A glutamate near the start of the target chain offers hydrogen bonds at the edge of a largely nonpolar patch. The target is the ferredoxin subunit of a Burkholderiaceae 3-phenylpropionate/cinnamic acid dioxygenase, and an 80-residue minibinder meets it through helices 1 and 3 and nearby loops.

Target sequence: MNAIHEIKLADAVQYVRGEDGWYAIGATGEVFGERDCRGIELDGLKVGLFRVNGEIHALDDICTHGQALLSEGEFDGYEIECPLHAGLVDVRTGRATEAPVTRDTRHHETRVDGDLLFVRLQP

Starting binder: SSEELKSLQEKFVKVFIAARKGDKKLAKELMKELAEDLSNYSEDNVKAFLKKLMEGFTKKIGEEILAYYEEAMAEKAAAQ

Predicted complex (target, then binder):
Amino acid sequence: MNAIHEIKLADAVQYVRGEDGWYAIGATGEVFGERDCRGIELDGLKVGLFRVNGEIHALDDICTHGQALLSEGEFDGYEIECPLHAGLVDVRTGRATEAPVTRDTRHHETRVDGDLLFVRLQP
Amino acid sequence: SSEELKSLQEKFVKVFIAARKGDKKLAKELMKELAEDLSNYSEDNVKAFLKKLMEGFTKKIGEEILAYYEEAMAEKAAAQ
Repeated sequence: MNAIHEIKLADAVQYVRGEDGWYAIGATGEVFGERDCRGIELDGLKVGLFRVNGEIHALDDICTHGQALLSEGEFDGYEIECPLHAGLVDVRTGRATEAPVTRDTRHHETRVDGDLLFVRLQP
Repeated sequence: SSEELKSLQEKFVKVFIAARKGDKKLAKELMKELAEDLSNYSEDNVKAFLKKLMEGFTKKIGEEILAYYEEAMAEKAAAQ
């Protein structure tokens, strides 16, 4: 029973916060692939990543109206539609733009260095 | 431990950043440190770990990093 003898390191992989506060996510093309939305988890926090017009934005992924993940919704222009109740959120700011979503979603900082994406969580 | 696992992954990120900047010497030195920390794990376990960490990164850099790991392990074996 190899699991009892040795921890499988690959199963323990997670994104880690660097000393400067930034999480290294990965190359932008590999992070998104063919999609423009992706959900990740940073130290237990579900974060949605959104790619539009050469920009990458990060929000809390849990919809403020319900328990759906924004990154699984319909993405059009700068707005992501919550898959449960169809409320809209502007990915550039986290601002609620259409009911039933009425509370803004927390927006996190992103940085691209070459093709490498970094995220820094807002308090 | 959780802190050990975070340290291993943080060191990997440093190797990746150095390799991406083309600082081959620094990347190799950092990989030697990481390989020493990983010495208590089997090579198959370590390679699976490194490959998992490189998901979402470009294949070219990933292959380069794996080559640095193998070089570090070969040097360690030759020194014994």

All structures and outcomes here come from computation, not from experiment. Each variant is built on the best design so far and compared with it, and swaps always refer to binder positions.

## Variant 1: E10M+F57E

Binder Glu10 lies near the like-charged target Glu19, while Phe57, in a binder loop, rests on target Gly26 and Leu116. The pair is computed to be highly unfavorable and is dropped. No reliable complex emerges, possibly because a charge replaces a ring on nonpolar surface, though the swaps are not separated here.

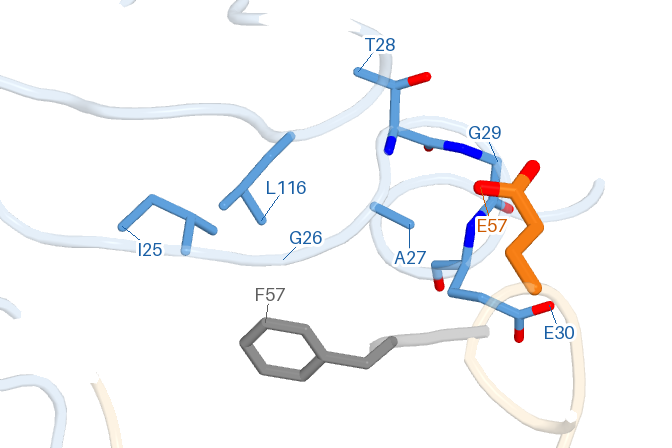
F57E overlaid on the earlier pose, with the old side chain gray, the new one orange, and target residues including Gly26, Glu30 and Leu116 blue. Throughout, dashed lines are the polar contacts of just the one model drawn; a bond that most other predictions lack is treated as absent in the text.

## Variant 2: Q9W+L53F

In binder helix 1, Gln9 hydrogen-bonds to the target's Gln14 backbone and touches its Val16; in helix 3, Leu53 meets target Val13. This variant is a poorer predicted binder. Its placement is uncertain, and either a lost hydrogen bond or added bulk could be responsible.

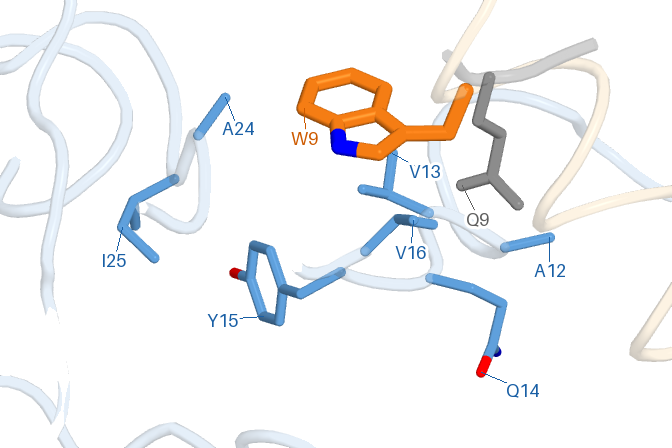
Q9W beside target Val13, Gln14 and Val16.

## Variant 3: L53F

Now only Leu53, the binder's contact with target Val13, changes. The design underperforms badly in silico, with no dependable binding mode. A rigid ring probably fits here less well than leucine does.

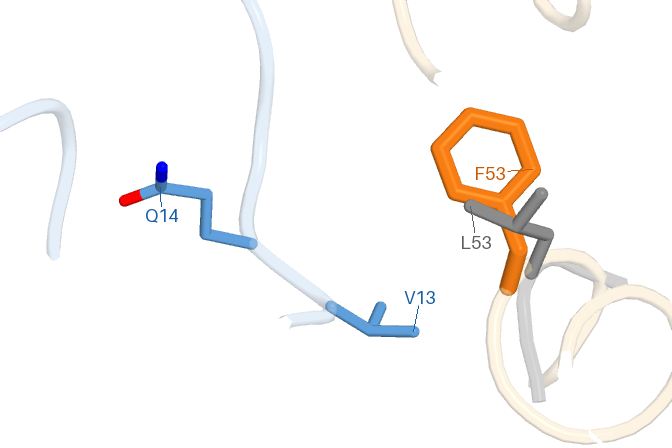
L53F with target Val13 and Gln14.

## Variant 4: E10M+N40Q

Binder Glu10 neighbors target Glu19, and Asn40 in helix 2 grazes target Glu6, the glutamate at the patch's edge. The result is a better predicted binder, and both swaps are kept. Met10 lies against target Val16, plausibly trading charge repulsion for nonpolar contact, while Gln40 stays peripheral.

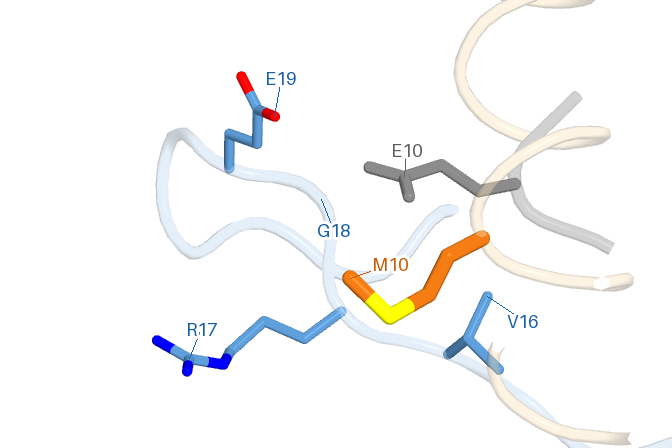
E10M near target Val16, Gly18 and Glu19.

## Variant 5: L5A

In the best design so far, Leu5 of helix 1 only brushes target Leu9 and Ala12. Shortening it is predicted to be harmless, but brings no gain and is not kept. Ala5 remains marginal, and binder Leu8 now reaches target Leu9, perhaps compensating.

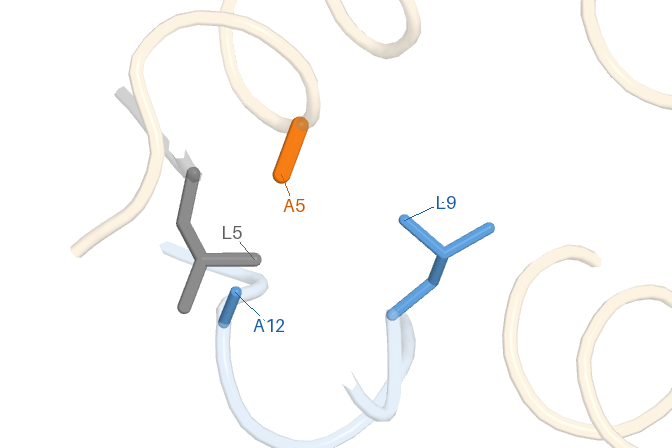
L5A facing target Leu9 and Ala12.

## Variant 6: L5M+L53F

Binder Leu5 skims target Leu9 and Ala12, and Leu53 sits against target Val13. Together the swaps are computed to be unfavorable. Met5 engages both of its neighbors and Phe53 retains its partner, so the contacts do not explain the loss, although variant 3 casts suspicion on L53F.

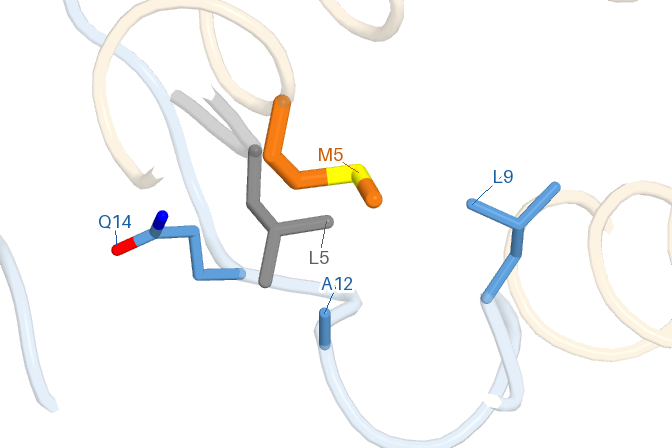
L5M with target Leu9, Ala12 and Gln14.

## Variant 7: K76R

Lys76, in binder helix 4, makes no persistent contact with the target. The swap is neutral in silico, and lysine stays. Arginine finds no steady partner either, as expected for a conservative change outside the interface.

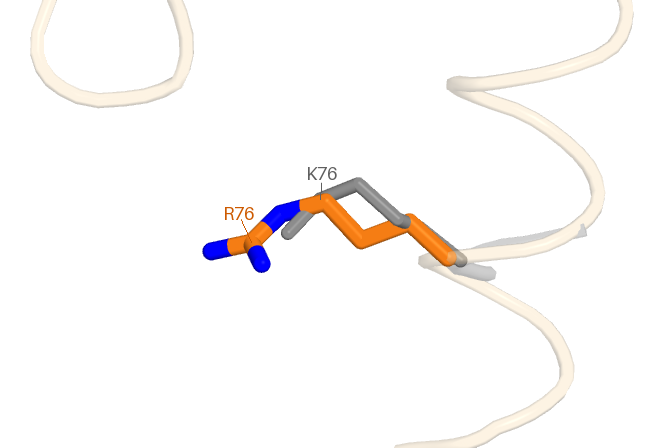
K76R, with the old binder overlaid on the new pose and no target residue near enough to draw.

## Variant 8: L5F+K52M

Binder Leu5 lightly touches target Leu9 and Ala12, while Lys52 in helix 3 lies across target Ala10 and Val13. The combination is predicted to be very harmful. The binder cannot be placed with confidence, and either the bulkier ring or the loss of lysine might be the cause.

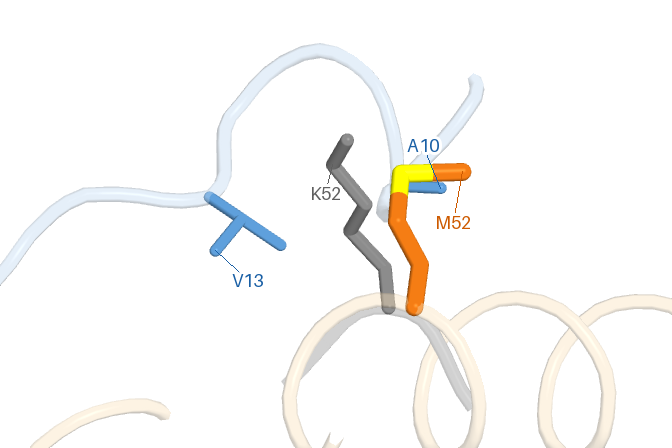
K52M overlaid on the earlier pose, beside target Ala10 and Val13.

## Variant 9: N45K

Asn45 in binder helix 3 nestles against target Glu6 and Leu9, hydrogen-bonding to that glutamate and to the target backbone at Ile7 and Leu9. Lysine makes a far poorer predicted binder, with no settled pose. A short amide both donates and accepts hydrogen bonds, which a long amine probably cannot mimic despite the nearby negative charge.

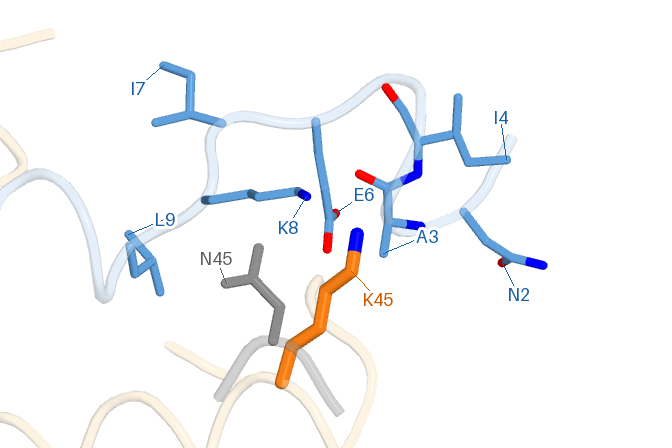
N45K overlaid on the earlier pose, with target Glu6, Ile7 and Leu9.

## Variant 10: Q40N

Binder Gln40, at the fringe of target Glu6, reverts to asparagine. The prediction is essentially unchanged, so Gln40 remains. Asn40 is equally marginal, which points to E10M as the source of the gain in variant 4.

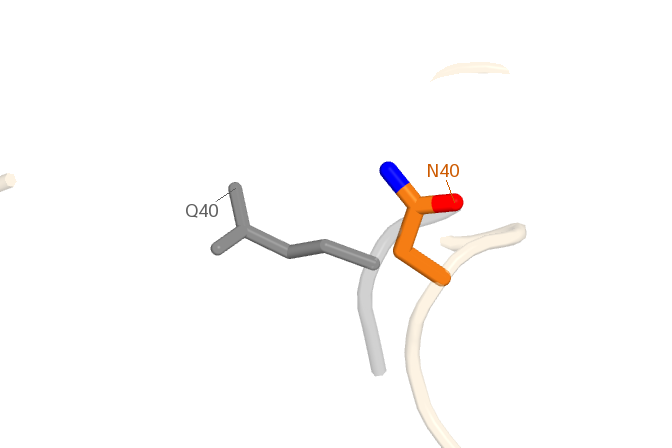
Q40N, with no target residue close enough to show.

## Variant 11: L5V+T58D

Binder Leu5 hardly reaches target Leu9 and Ala12, and loop residue Thr58 just grazes target Asp115. This variant outperforms the best design so far in silico, and both swaps carry forward. Val5 settles onto target Ala12, whereas Asp58 puts a like charge near target Asp115. Closer packing may outweigh repulsion, but neither swap is tested alone.

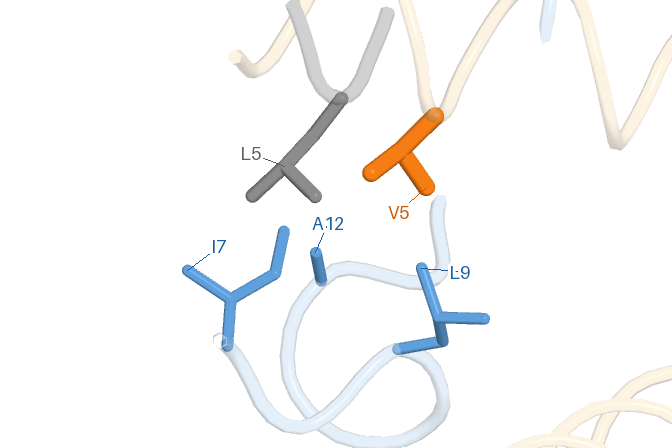
L5V near target Ile7, Leu9 and Ala12.

## Variant 12: N45Y

Tyrosine replaces binder Asn45, the hydrogen-bond partner of target Glu6, Ile7 and Leu9. The swap is computed to be strongly unfavorable. No trustworthy arrangement results; the ring is probably too large to approach the target backbone as the amide does.

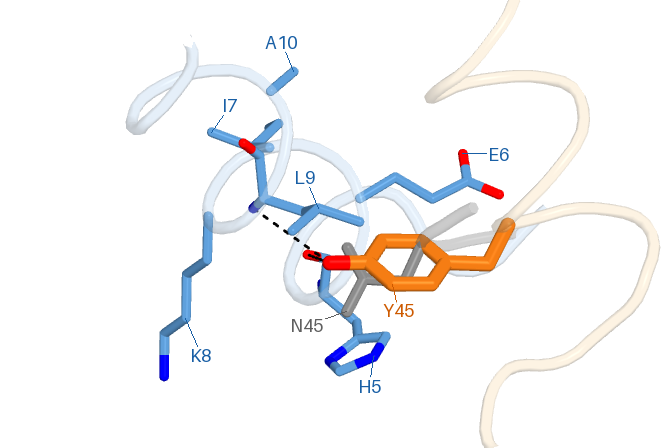
N45Y alongside target Glu6, Ile7 and Leu9.

## Variant 13: F57S

Binder Phe57 covers target Gly26 and Leu116. With serine there, the design is a much poorer predicted binder and its docking becomes uncertain. This single swap suggests that the patch needs a large nonpolar cover, consistent with variant 1.

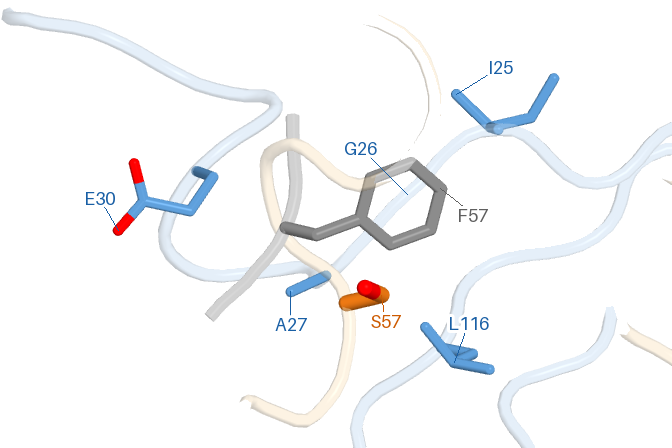
F57S with target Gly26, Ala27 and Leu116.

## Variant 14: F16Y

Phe16 in binder helix 1 leans on target Leu116. Adding a hydroxyl is predicted to be helpful, and the swap is kept. Tyr16 holds the same contact with no new hydrogen bond evident, so the contacts leave the gain unexplained.

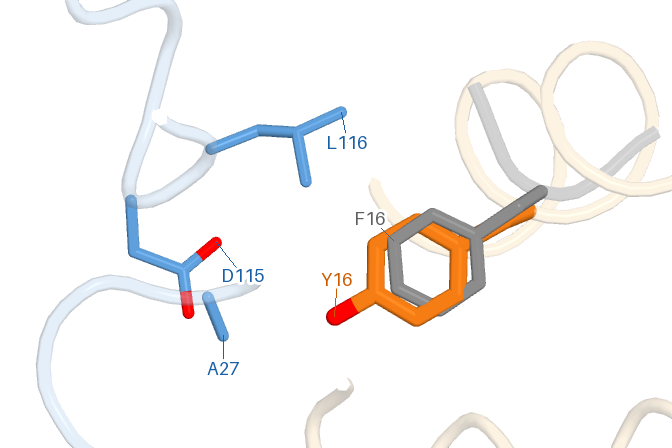
F16Y beside target Ala27, Asp115 and Leu116.

## Variant 15: Y41F+F57K

Two binder loop residues change: Tyr41, against target Glu6 and Leu9, and Phe57, against target Gly26 and Leu116. The variant underperforms severely in silico and has no well-defined pose. Losing the Phe57 ring is the likelier cause, given variant 13, though Y41F may contribute.

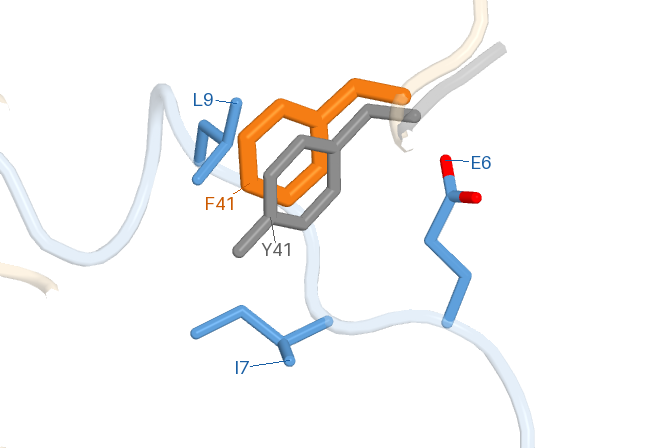
Y41F overlaid on the earlier pose, near target Glu6, Ile7 and Leu9.

## Variant 16: K52M+D58W

Binder Lys52 contacts target Ala10 and Val13, and Asp58 sits near target Asp115. These swaps are predicted to be harmful. The binder shifts: Met52 meets target Ala12, while Trp58 touches target Ala24 and hydrogen-bonds to the target backbone at Gln14 and Ile25.

Binder Ser2 and Val5 gain contact with target Asp11, as does binder Lys6 with target Val13. However, binder Gln9 loses its hold on target Val13 and Gln14, and binder Val13 leaves target Ala24. Tryptophan may be competing with helix 1 for the same surface, so that new contacts come at the cost of existing ones.

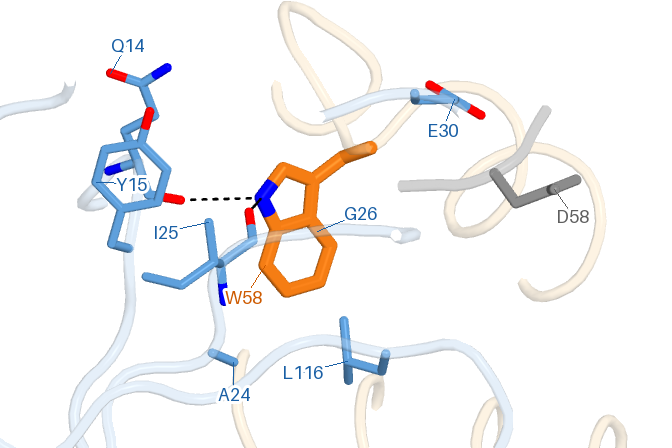
D58W, with the old binder overlaid on the new pose, near target Gln14, Ala24 and Ile25.

## Variant 17: F49V

Phe49 in binder helix 3 spans target Leu9 and Val13. Valine is computed to be very unfavorable, leaving no convincing complex. It is probably too short to bridge these two nonpolar side chains.

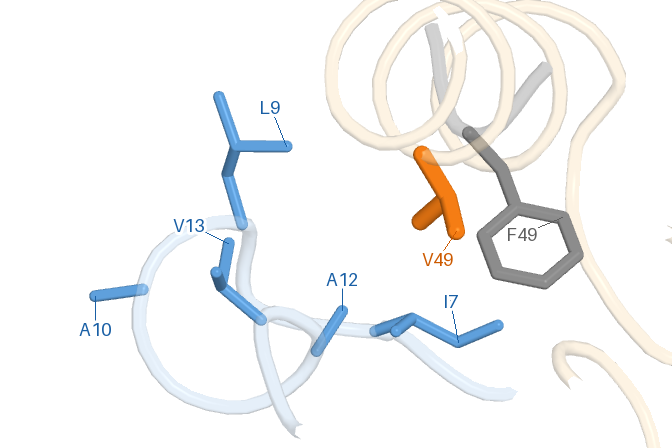
F49V facing target Leu9, Ala12 and Val13.

## Variant 18: N45W+F49V

Binder Asn45 bonds to target Glu6 and the adjoining backbone, and Phe49 rests on target Leu9 and Val13. Replacing both gives a far poorer predicted binder, whose position is unresolved. F49V is already damaging alone, so the tryptophan's share is unknown.

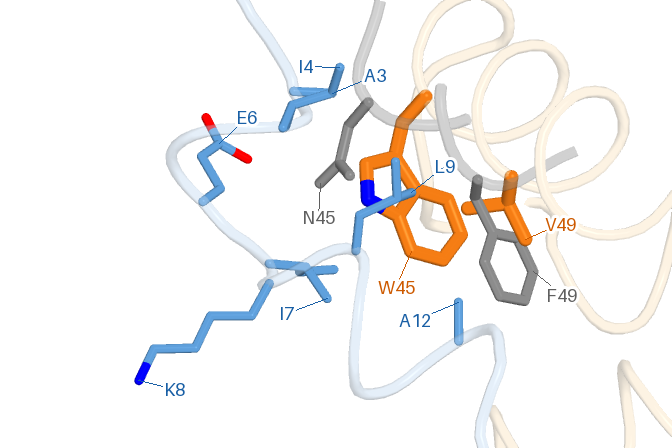
N45W+F49V with target Glu6, Ile7, Leu9 and Ala12.

## Variant 19: Y41F+N45E

Binder Tyr41 and Asn45 both contact target Glu6 and Leu9, with Asn45 supplying hydrogen bonds. The pair is predicted to be highly harmful. Both new residues touch target Leu9, and Glu45 keeps a hydrogen bond to its backbone, but the bonds to target Ile7 and Glu6 disappear, including those from binder Ser42. Repulsion between binder Glu45 and target Glu6 is a plausible cause, though neither swap is isolated.

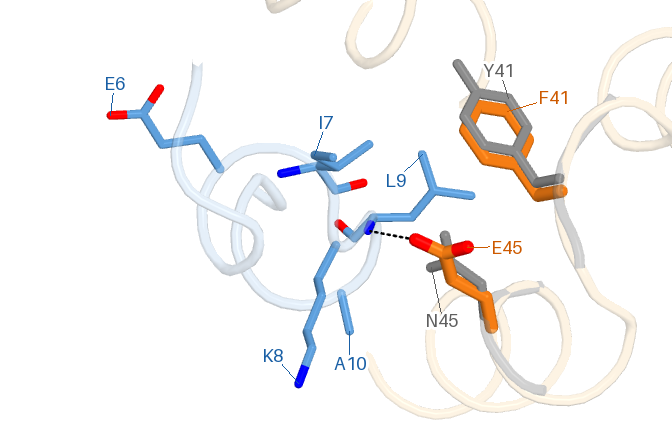
Y41F+N45E beside target Glu6, Ile7 and Leu9.

## What this target wants

The best design overall is variant 14, carrying L5V+E10M+F16Y+N40Q+T58D. It is a far better predicted binder than the start, and its interface is modelled with moderate confidence.

Final binder: SSEEVKSLQMKFVKVYIAARKGDKKLAKELMKELAEDLSQYSEDNVKAFLKKLMEGFDKKIGEEILAYYEEAMAEKAAAQ

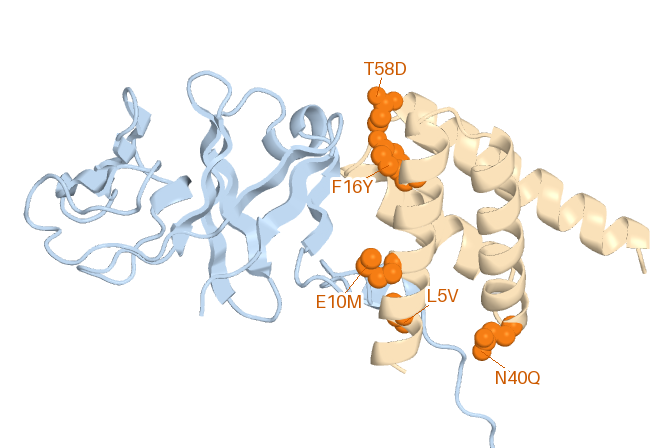
The final complex, with the target pale blue, the binder pale orange and side chains that differ from the start as orange spheres.

The predictions favor a small, neutral amide at binder position 45, where asparagine bonds to target Glu6 and the nearby backbone, flanked by binder Tyr41 and Ser42. They also favor well-fitted nonpolar groups: Phe49 over target Leu9 and Val13, Leu53 against target Val13, and Phe57 over target Gly26 and Leu116.

Along helix 1, they prefer methionine to glutamate at position 10, near target Val16 and Glu19, and tyrosine to phenylalanine at position 16. Binder Val5 and Asp58 are supported only as a pair, and the conservative swaps at positions 40 and 76 make little difference. The salt bridge from binder Arg20 to target Asp115 and the backbone bond from binder Gly56 to target Ala27 persist but are untested.

The changes to avoid, on these predictions, are charged or bulky residues at binder position 45, a shorter side chain at 49, phenylalanine at 53, and small polar or charged residues at 57.